# Fitting a nanobody to a DUF2917 surface

The surface our nanobody covers is built from short stretches of strand and the loops around them. It offers an exposed tryptophan and phenylalanine, a few aliphatic side chains and several acidic groups, and it belongs to a DUF2917 domain-containing protein from Burkholderiales.

Here is the target: MSQRHQSSEALPPAQWHLARGQTLHRVAPQARVLRVRQGALWATRDARVGQAPSDDLVLGPGAELWLARGEGVVLEAFEPSAFEWLEPAR

And here is the starting nanobody: QVQLVESGGGLVQAGGSLRLSCAASGFTLSDYSQWWYRQAPGKEREWVAAIARGSGGTWYADSVKGRFTISRDNAKNTVYLQMNSLKPEDTAVYYCNVRRRDSRGRSTEYWGQGTQVTVSA

The two are predicted to dock like this:
């Protein structure tokens, strides 16, 4: 599976997976919507300017997290999780 | 100095209830997301419940949904796990954990010492 290789033309968004306890850090290259399909994720946005506390979220199936271009997030899975990175609606 | 102290564990019969407490000192609990883990003899530690910093919500493992409730009292700098309808399978050492990520993405994490919960048939 190649997440960055997938085309947006007529293909479903590539699914990303995290096993229980695994983490992923990603900085959005463009505005994106994280959508959880299965499992549960702890999501922590990267801190901005200084030491301001980042927002934390617990995301279950169907939950969405919006990221602007340049925003980062750390995800950690509570259970085997599947999720997608979607482009925001036009 | 930073400290997390769990209390409220003990021996209880199946169907009973216990309320675990995790008191924080040396830091402000509301700046952190808080987690309860448990570990039964011979098994891996597992997540049980979480409460996200701010209004980010709560999460429960499937095995405890509807029976356990996590809550936080910021005035007492304490987080709770209300455990109802206890089963022998809930027997474990329960650990309180708090986490926060800094501006570089590194996690700051503190653990309590654990409190034993034993549920007899």
């Amino acid at each position: 599976m190649s997440q960055r290789h997938q085309s947006s033309e007529a293909l479903p968004p590539a699914q990303w997976h995290l096993a229980r306890g695994q983490t992923l850090h990603r900085v959005a290259p463009q505005a994106r919507v994280l959508r959880v399909r299965q499992g549960a994720l702890w999501a922590t946005r990267d801190a901005r300017v200084g030491q301001a506390p980042s927002d934390d979220l617990v995301l279950g199936p169907g939950a969405e997290l919006w990221l602007a271009r340049g925003e980062g997030v750390v995800l950690e899975a509570f259970e085997p999780s599947a999720f997608e990175w979607l482009e925001p609606a036009r | 100095q930073v400290q997390l102290v769990e209390s409220g564990g003990g021996l209880v019969q199946a169907g009973g209830s216990l309320r675990l407490s995790c008191a924080a000192s040396g830091f402000t609990l509301s700046d952190y997301s808080q987690w309860w883990y448990r570990q039964a003899p011979g098994k891996e530690r597992e997540w049980v419940a979480a409460i996200a910093r701010g209004s980010g919500g709560t999460w429960y493992a499937d095995s405890v949904k509807g029976r356990f409730t996590i809550s936080r009292d910021n005035a007492k700098n304490t987080v709770y796990l209300q455990m109802n309808s206890l089963k022998p399978e809930d027997t474990a050492v329960y650990y309180c954990n708090v986490r926060r990520r800094d501006s570089r993405g590194r996690s700051t994490e503190y653990w309590g010492q654990g409190t034993q919960v034993t549920v007899s048939a």

Every structure and outcome here is a prediction, and none rests on a binding measurement. Numbering runs sequentially along each chain, without an antibody scheme.

At the outset, the binder's CDR1 reaches target Trp42, Asp56 and Phe78, its CDR2 follows the target from Pro53 to Val58, and two CDR3 arginines pair with target Glu76. Each candidate makes one or two swaps in the best design so far, the incumbent, and is judged against it.

## W35I

We begin in CDR1, where binder Trp35 rests against target Trp42 and Phe78. Swapping it for isoleucine is predicted to be strongly advantageous, and this candidate becomes the incumbent.

Ile35 only grazes Phe78, but the binder shifts, and its framework Trp47 now meets target Ala40 and hydrogen-bonds to Glu79. Perhaps the bulky indole stands in the way of a better seating.

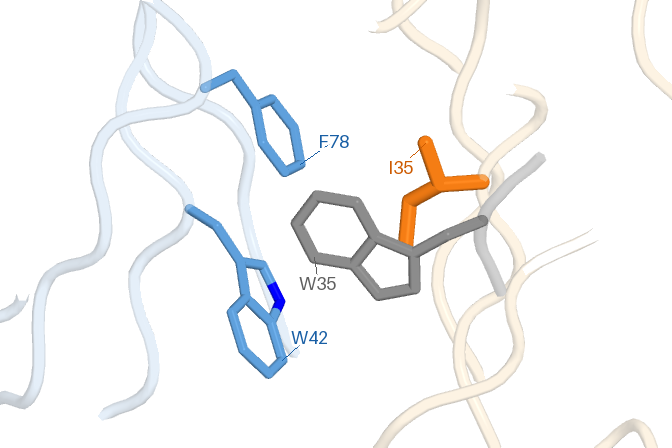
W35I beside target Trp42 and Phe78, with the old side chain in gray, the new one in orange and target residues in blue. The close-ups each come from a single predicted structure, whose polar contacts are dashed; the text counts only contacts that most of the models share.

## R101Y

In CDR3, binder Arg101 lies across target Trp42, Thr44 and Val74. Tyrosine here is predicted to be damaging, so arginine stays. The ring contacts target Thr23 and Val74 and hydrogen-bonds to Glu76, but leaves Trp42 and Thr44. A flexible, positive side chain probably suits this aromatic and acidic patch better.

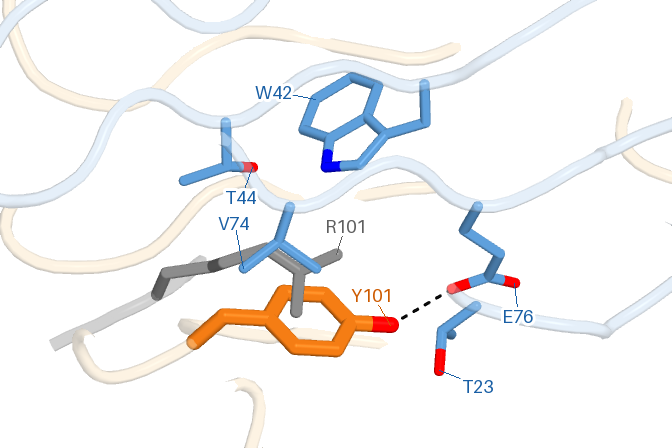
R101Y among target Thr23, Trp42, Thr44, Val74 and Glu76.

## I35K

Now binder Ile35, in light contact with target Phe78, becomes lysine. The swap is predicted to be severely damaging. Lysine reaches target Trp42, but the binder moves and loses hydrogen bonds to target Glu79 and the Val58 backbone. The likely cost is placing a charge in a greasy part of the interface.

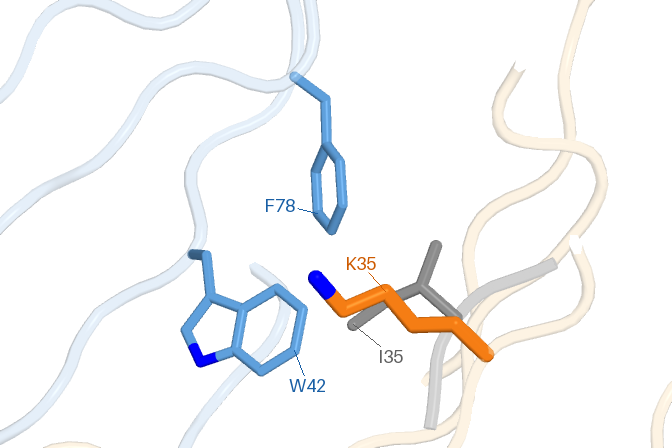
I35K beside target Trp42 and Phe78.

## R99I and S107T

Two CDR3 swaps come together. Arg99, which leans on target Trp42 and forms a salt bridge with Glu76, becomes isoleucine, while Ser107, just brushing Trp42, becomes threonine. The pair is predicted to be highly damaging.

No reliable bound arrangement emerges, so we have no new contacts to inspect. Losing the salt bridge or adding branched side chains could contribute, but we cannot separate the swaps.

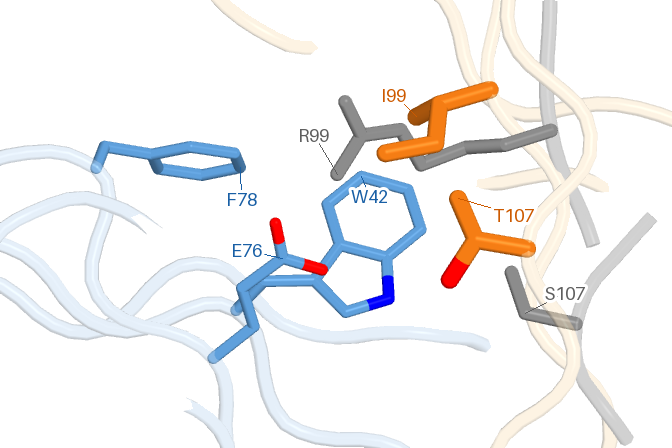
R99I and S107T with target Trp42, Glu76 and Phe78.

## A52E and S103N

Binder Ala52 in CDR2 skims target Asp56, and Ser103 in CDR3 skims target Ala47. Making them glutamate and asparagine, respectively, is predicted to be very damaging.

Glu52 presses against target Asp56 and Leu57 and hydrogen-bonds to the Val58 backbone, while Asn103 makes only faint contacts. Repulsion between Glu52 and Asp56 is plausible, though neither swap is tested alone.

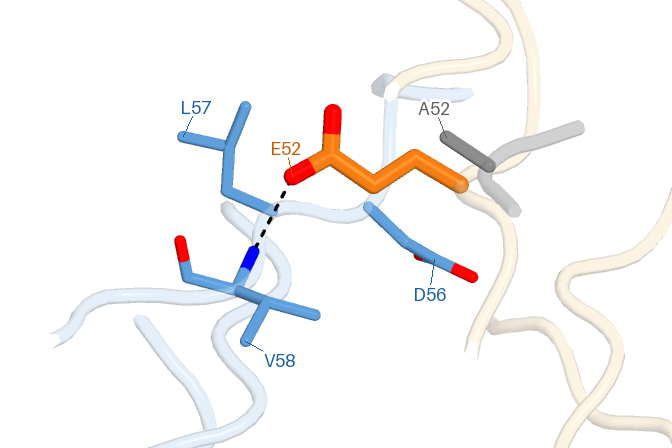
A52E next to target Asp56, Leu57 and Val58.

## R53L and S55N

Within CDR2, Arg53 becomes leucine and Ser55 becomes asparagine. The arginine hydrogen-bonds to the backbone of target Pro53 and Ser54 and pairs with Asp55, which the serine just reaches. Together the swaps are predicted to be damaging.

Leu53 settles against target Asp56, and Asn55 stays at the margin of Asp55. The lost polar contacts may matter, but so may the larger side chain at binder position 55.

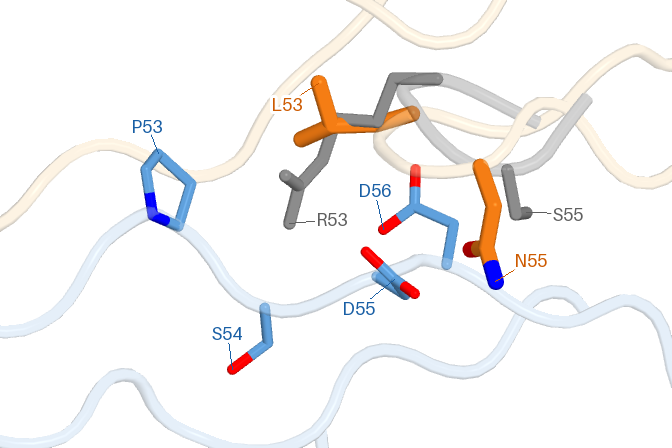
R53L and S55N along target Pro53, Ser54, Asp55 and Asp56.

## R53F and R101G

This candidate turns the same Arg53 into phenylalanine and replaces binder Arg101, which covers target Trp42, Thr44 and Val74, with glycine. The combination is predicted to be damaging.

In a shifted pose, Phe53 meets target Pro53 and Asp56, Gly101 scarcely reaches Thr44, and binder Trp47 loses its hydrogen bond to Glu79. Removing two positive charges facing an acidic surface may be costly, though each swap's share is unknown.

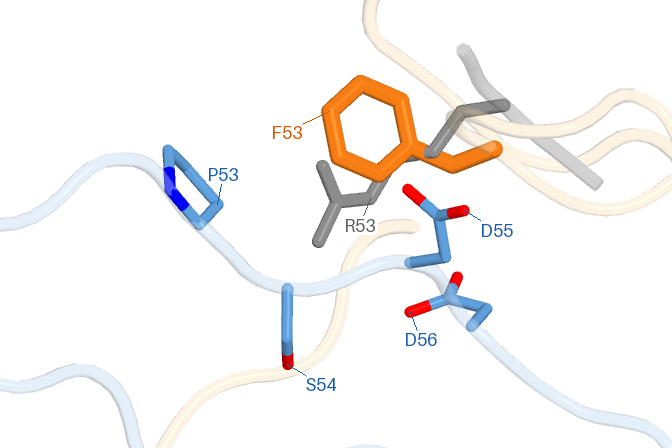
R53F along target Pro53, Ser54, Asp55 and Asp56.

## S33Y and D102I

Binder Ser33 in CDR1, hydrogen-bonded to target Asp56, becomes tyrosine, and Asp102 in CDR3, with no lasting target contact, becomes isoleucine. This candidate is predicted to be severely damaging.

Tyr33 touches target Trp42, Asp56, Val58 and Phe78 but gives up the hydrogen bond, and Ile102 remains unengaged. Suspicion falls on the tyrosine, although this pair alone cannot settle it.

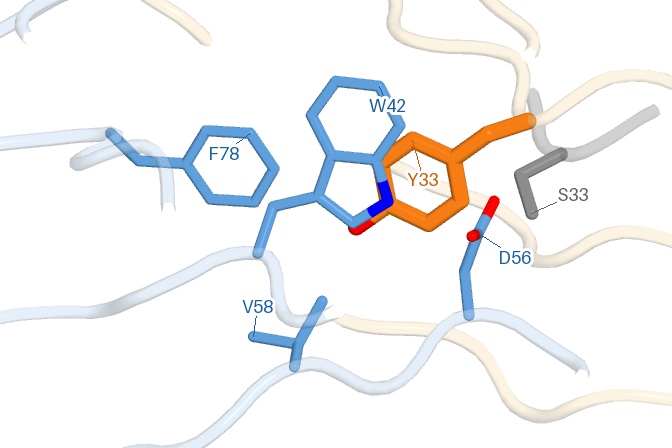
S33Y among target Trp42, Asp56, Val58 and Phe78.

## S55K

What about lysine for binder Ser55, on the fringe of target Asp55? It is predicted to be damaging. No salt bridge forms, and binder Arg53 loses its close fit against target Pro53 and Ser54. The longer side chain may unsettle CDR2 without gaining anything from the nearby opposite charge.

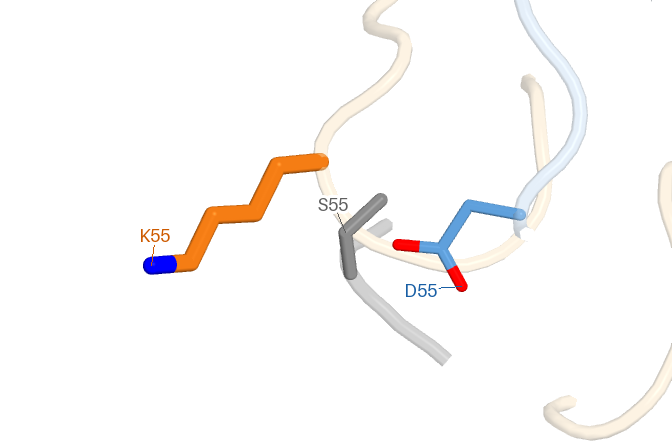
S55K near target Asp55.

## A50F and R99S

Next, Ala50 in CDR2, hardly reaching target Val58, becomes phenylalanine, and binder Arg99, partner of target Trp42 and Glu76, becomes serine. The pair is predicted to be advantageous, and both swaps join W35I in the incumbent.

Phe50 nestles among target Trp42, Asp56, Val58 and Phe78, while Ser99 keeps contact with Trp42 without the salt bridge. The ring plausibly fills spare room over a largely hydrophobic patch. Credit belongs to the pair, but we do learn that Arg99 is dispensable in this setting.

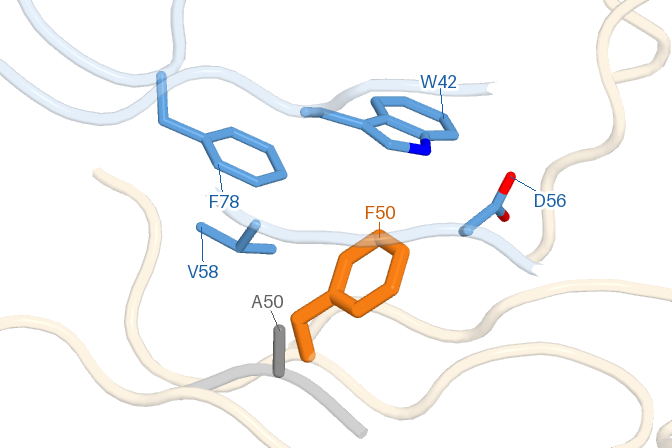
A50F among target Trp42, Asp56, Val58 and Phe78.

## G105R

Gly105 in CDR3 makes glancing contact with target Val74. Arginine here is predicted to be tolerated, with no real change, so the incumbent stands. It finds no steady partner, presumably remaining in solvent.

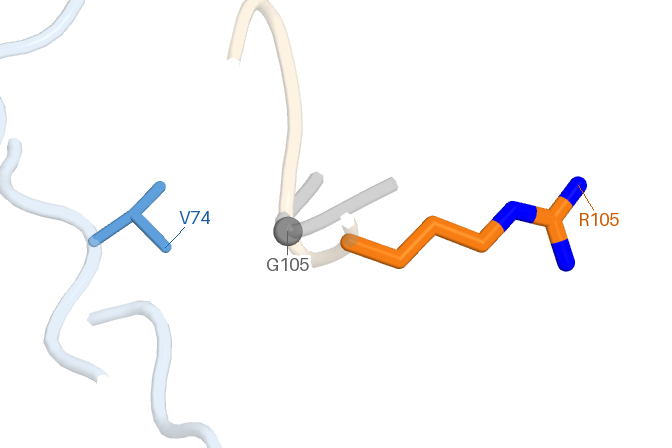
G105R near target Val74.

## G105L

The same glycine beside target Val74 now becomes leucine, which is predicted to be tolerated but brings no gain. Leucine also fails to engage the target. Both swaps cost binder Arg101 a hydrogen bond to the Val74 backbone, suggesting that this bond counts for little.

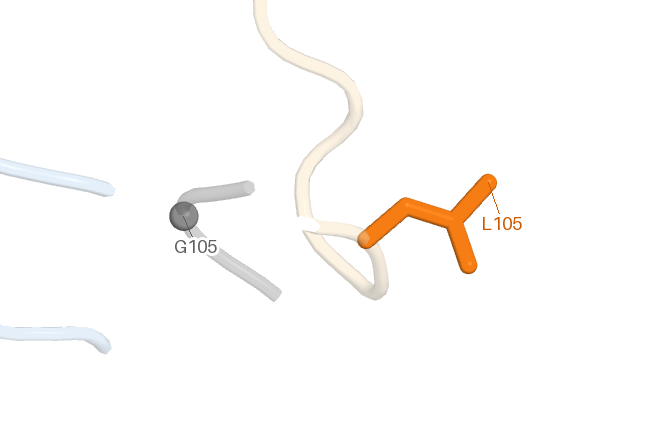
G105L, with the old binder laid onto the new pose and no target residue near enough to draw.

## I35V and G105I

Binder Ile35, by now resting on target Trp42 and Phe78, is trimmed to valine, while Gly105, near target Val74, becomes isoleucine. The swaps are predicted to be tolerated, leaving matters level and the incumbent in place.

Val35 keeps both aromatic contacts, and Ile105 merely brushes Val74. A modest aliphatic side chain seems sufficient at position 35.

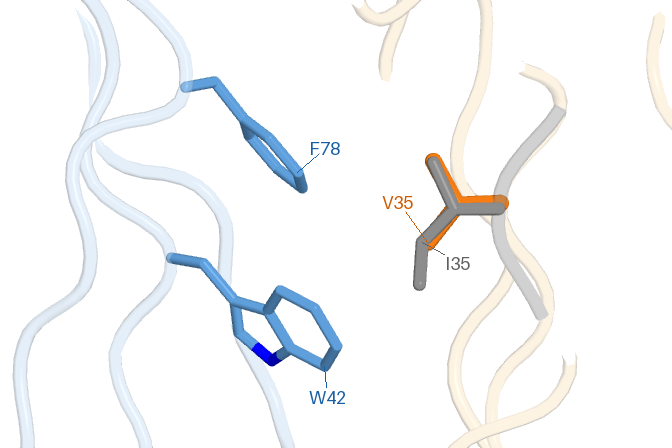
I35V beside target Trp42 and Phe78.

## R53L

Leucine now replaces binder Arg53 on its own. In this incumbent, the arginine's contact is a hydrogen bond to the backbone of target Ser54. The swap is predicted to be tolerated, an even trade that is not carried forward.

Leu53 skims target Pro53 through Asp56, and binder Arg106 picks up Trp42 and Glu76. This hints that S55N hurt the earlier pair, but the incumbent has changed, and Arg53 had more contacts to lose then.

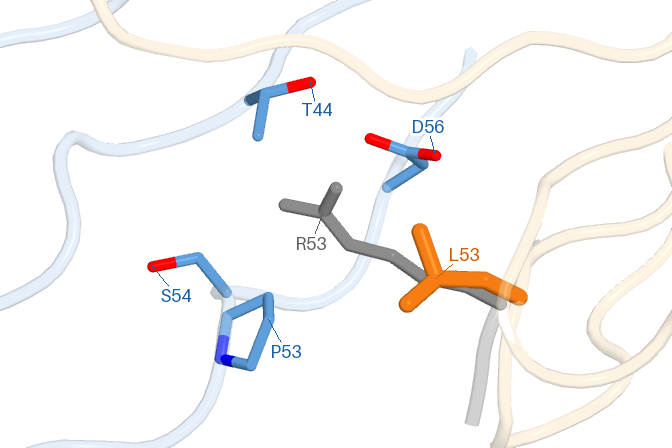
R53L with target Thr44, Pro53, Ser54 and Asp56.

## S33Y

Binder Ser33, still hydrogen-bonded to target Asp56, becomes tyrosine with no accompanying swap. This is predicted to be severely damaging. The ring lies against target Trp42 and Asp56, and the hydrogen bond disappears. Here the tyrosine alone is responsible, probably because the site needs a small polar group.

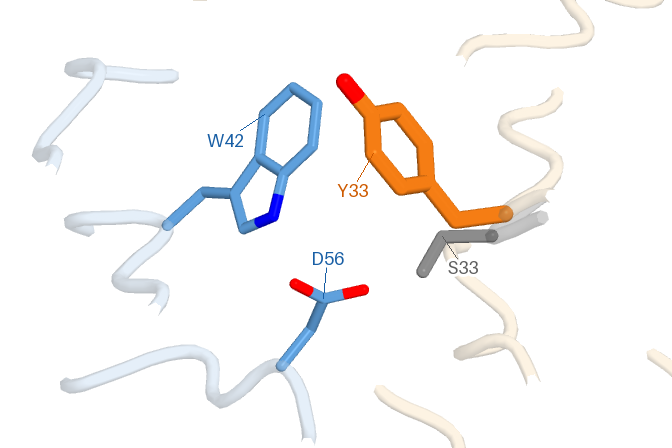
S33Y beside target Trp42 and Asp56.

## D102I

Binder Asp102, which has no regular partner on the target, becomes isoleucine. The swap is predicted to be tolerated, essentially neutral, and the incumbent stays. Ile102 also sits clear of the target, supporting the view that tyrosine caused the trouble when the two came together.

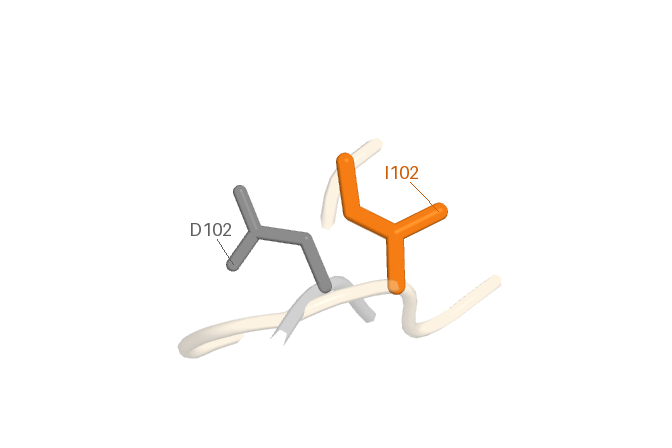
D102I, with no target residue close enough to show.

## S33G and S103T

Here binder Ser33, the hydrogen-bond partner of target Asp56, becomes glycine, and Ser103, lightly touching target His25 and Asp46, becomes threonine. The result is predicted to be damaging.

Thr103 sits against Asp46, but Gly33 lacks the serine's hydrogen bond, and the binder shifts, parting its Ile35 from target Phe78. The missing hydroxyl would fit what we saw with tyrosine, although threonine may contribute.

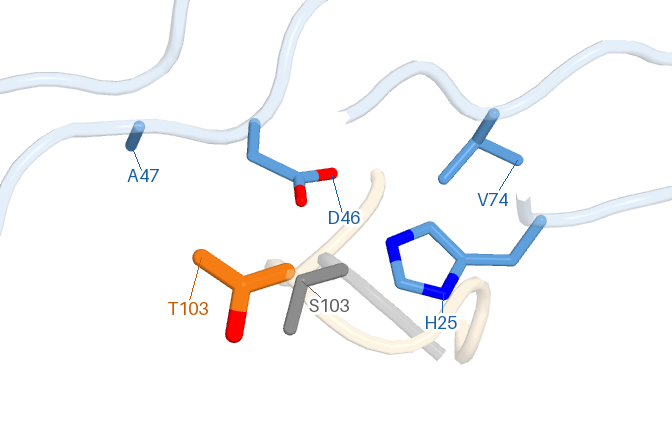
S103T among target His25, Asp46, Ala47 and Val74.

## G54L

Gly54 in CDR2 has no persistent contact with the target. Leucine in its place is predicted to be advantageous, giving us a new incumbent.

Leu54 lies against target Pro53 and Asp55, and the backbones of binder Leu54 and Ser55 both hydrogen-bond to Asp55. Leucine may add nonpolar contact while steadying the loop in a shape that presents its backbone to the carboxylate.

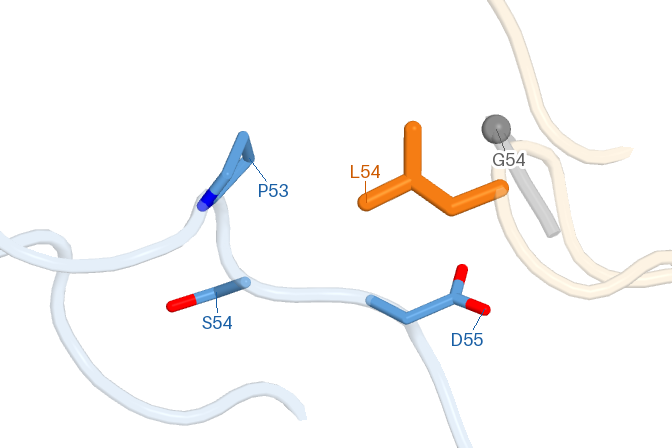
G54L beside target Pro53, Ser54 and Asp55.

## W35I, A50F, G54L and R99S together

The best design overall carries these four swaps, a combination predicted to be strongly advantageous over the start, with a confidently modelled interface.

Its sequence is: QVQLVESGGGLVQAGGSLRLSCAASGFTLSDYSQIWYRQAPGKEREWVAFIARLSGGTWYADSVKGRFTISRDNAKNTVYLQMNSLKPEDTAVYYCNVSRRDSRGRSTEYWGQGTQVTVSA

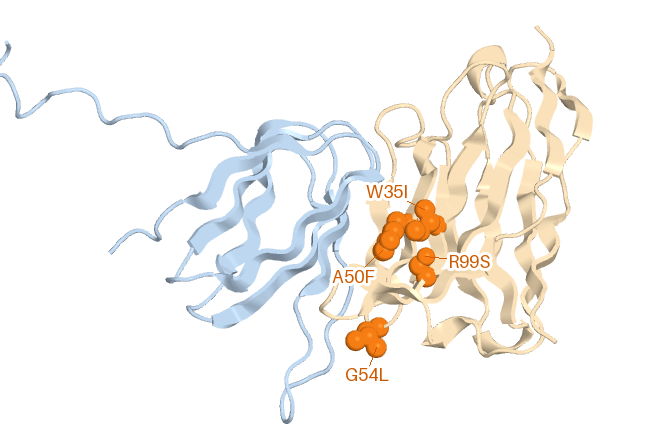
The whole final complex, with the target in pale blue, the binder in pale orange and side chains that differ from the start as orange spheres.

So what does this target want? Over its Trp42 and Phe78, the predictions favor hydrophobic side chains of the appropriate size: isoleucine or valine at binder position 35, and phenylalanine at 50, tested only alongside serine at 99. Binder Trp47 and Trp59, never varied, extend the interface over target Ala40, Leu57, Val58 and Glu79.

At the target's acidic groups, the predictions favor well-placed polar partners: binder Ser33 for Asp56, Arg101 for Glu76 and nearby Trp42, and Leu54 with Ser55 for backbone hydrogen bonds to Asp55. Binder positions 102 and 105 accept the swaps tried without benefit, as does 53 with leucine once Phe50 and Ser99 are present.

They argue against tryptophan or lysine at binder position 35, tyrosine at 33 or 101, and lysine at 55. From paired swaps, and so less firmly, they also disfavor glutamate at 52, isoleucine at 99, and glycine at 33 or 101.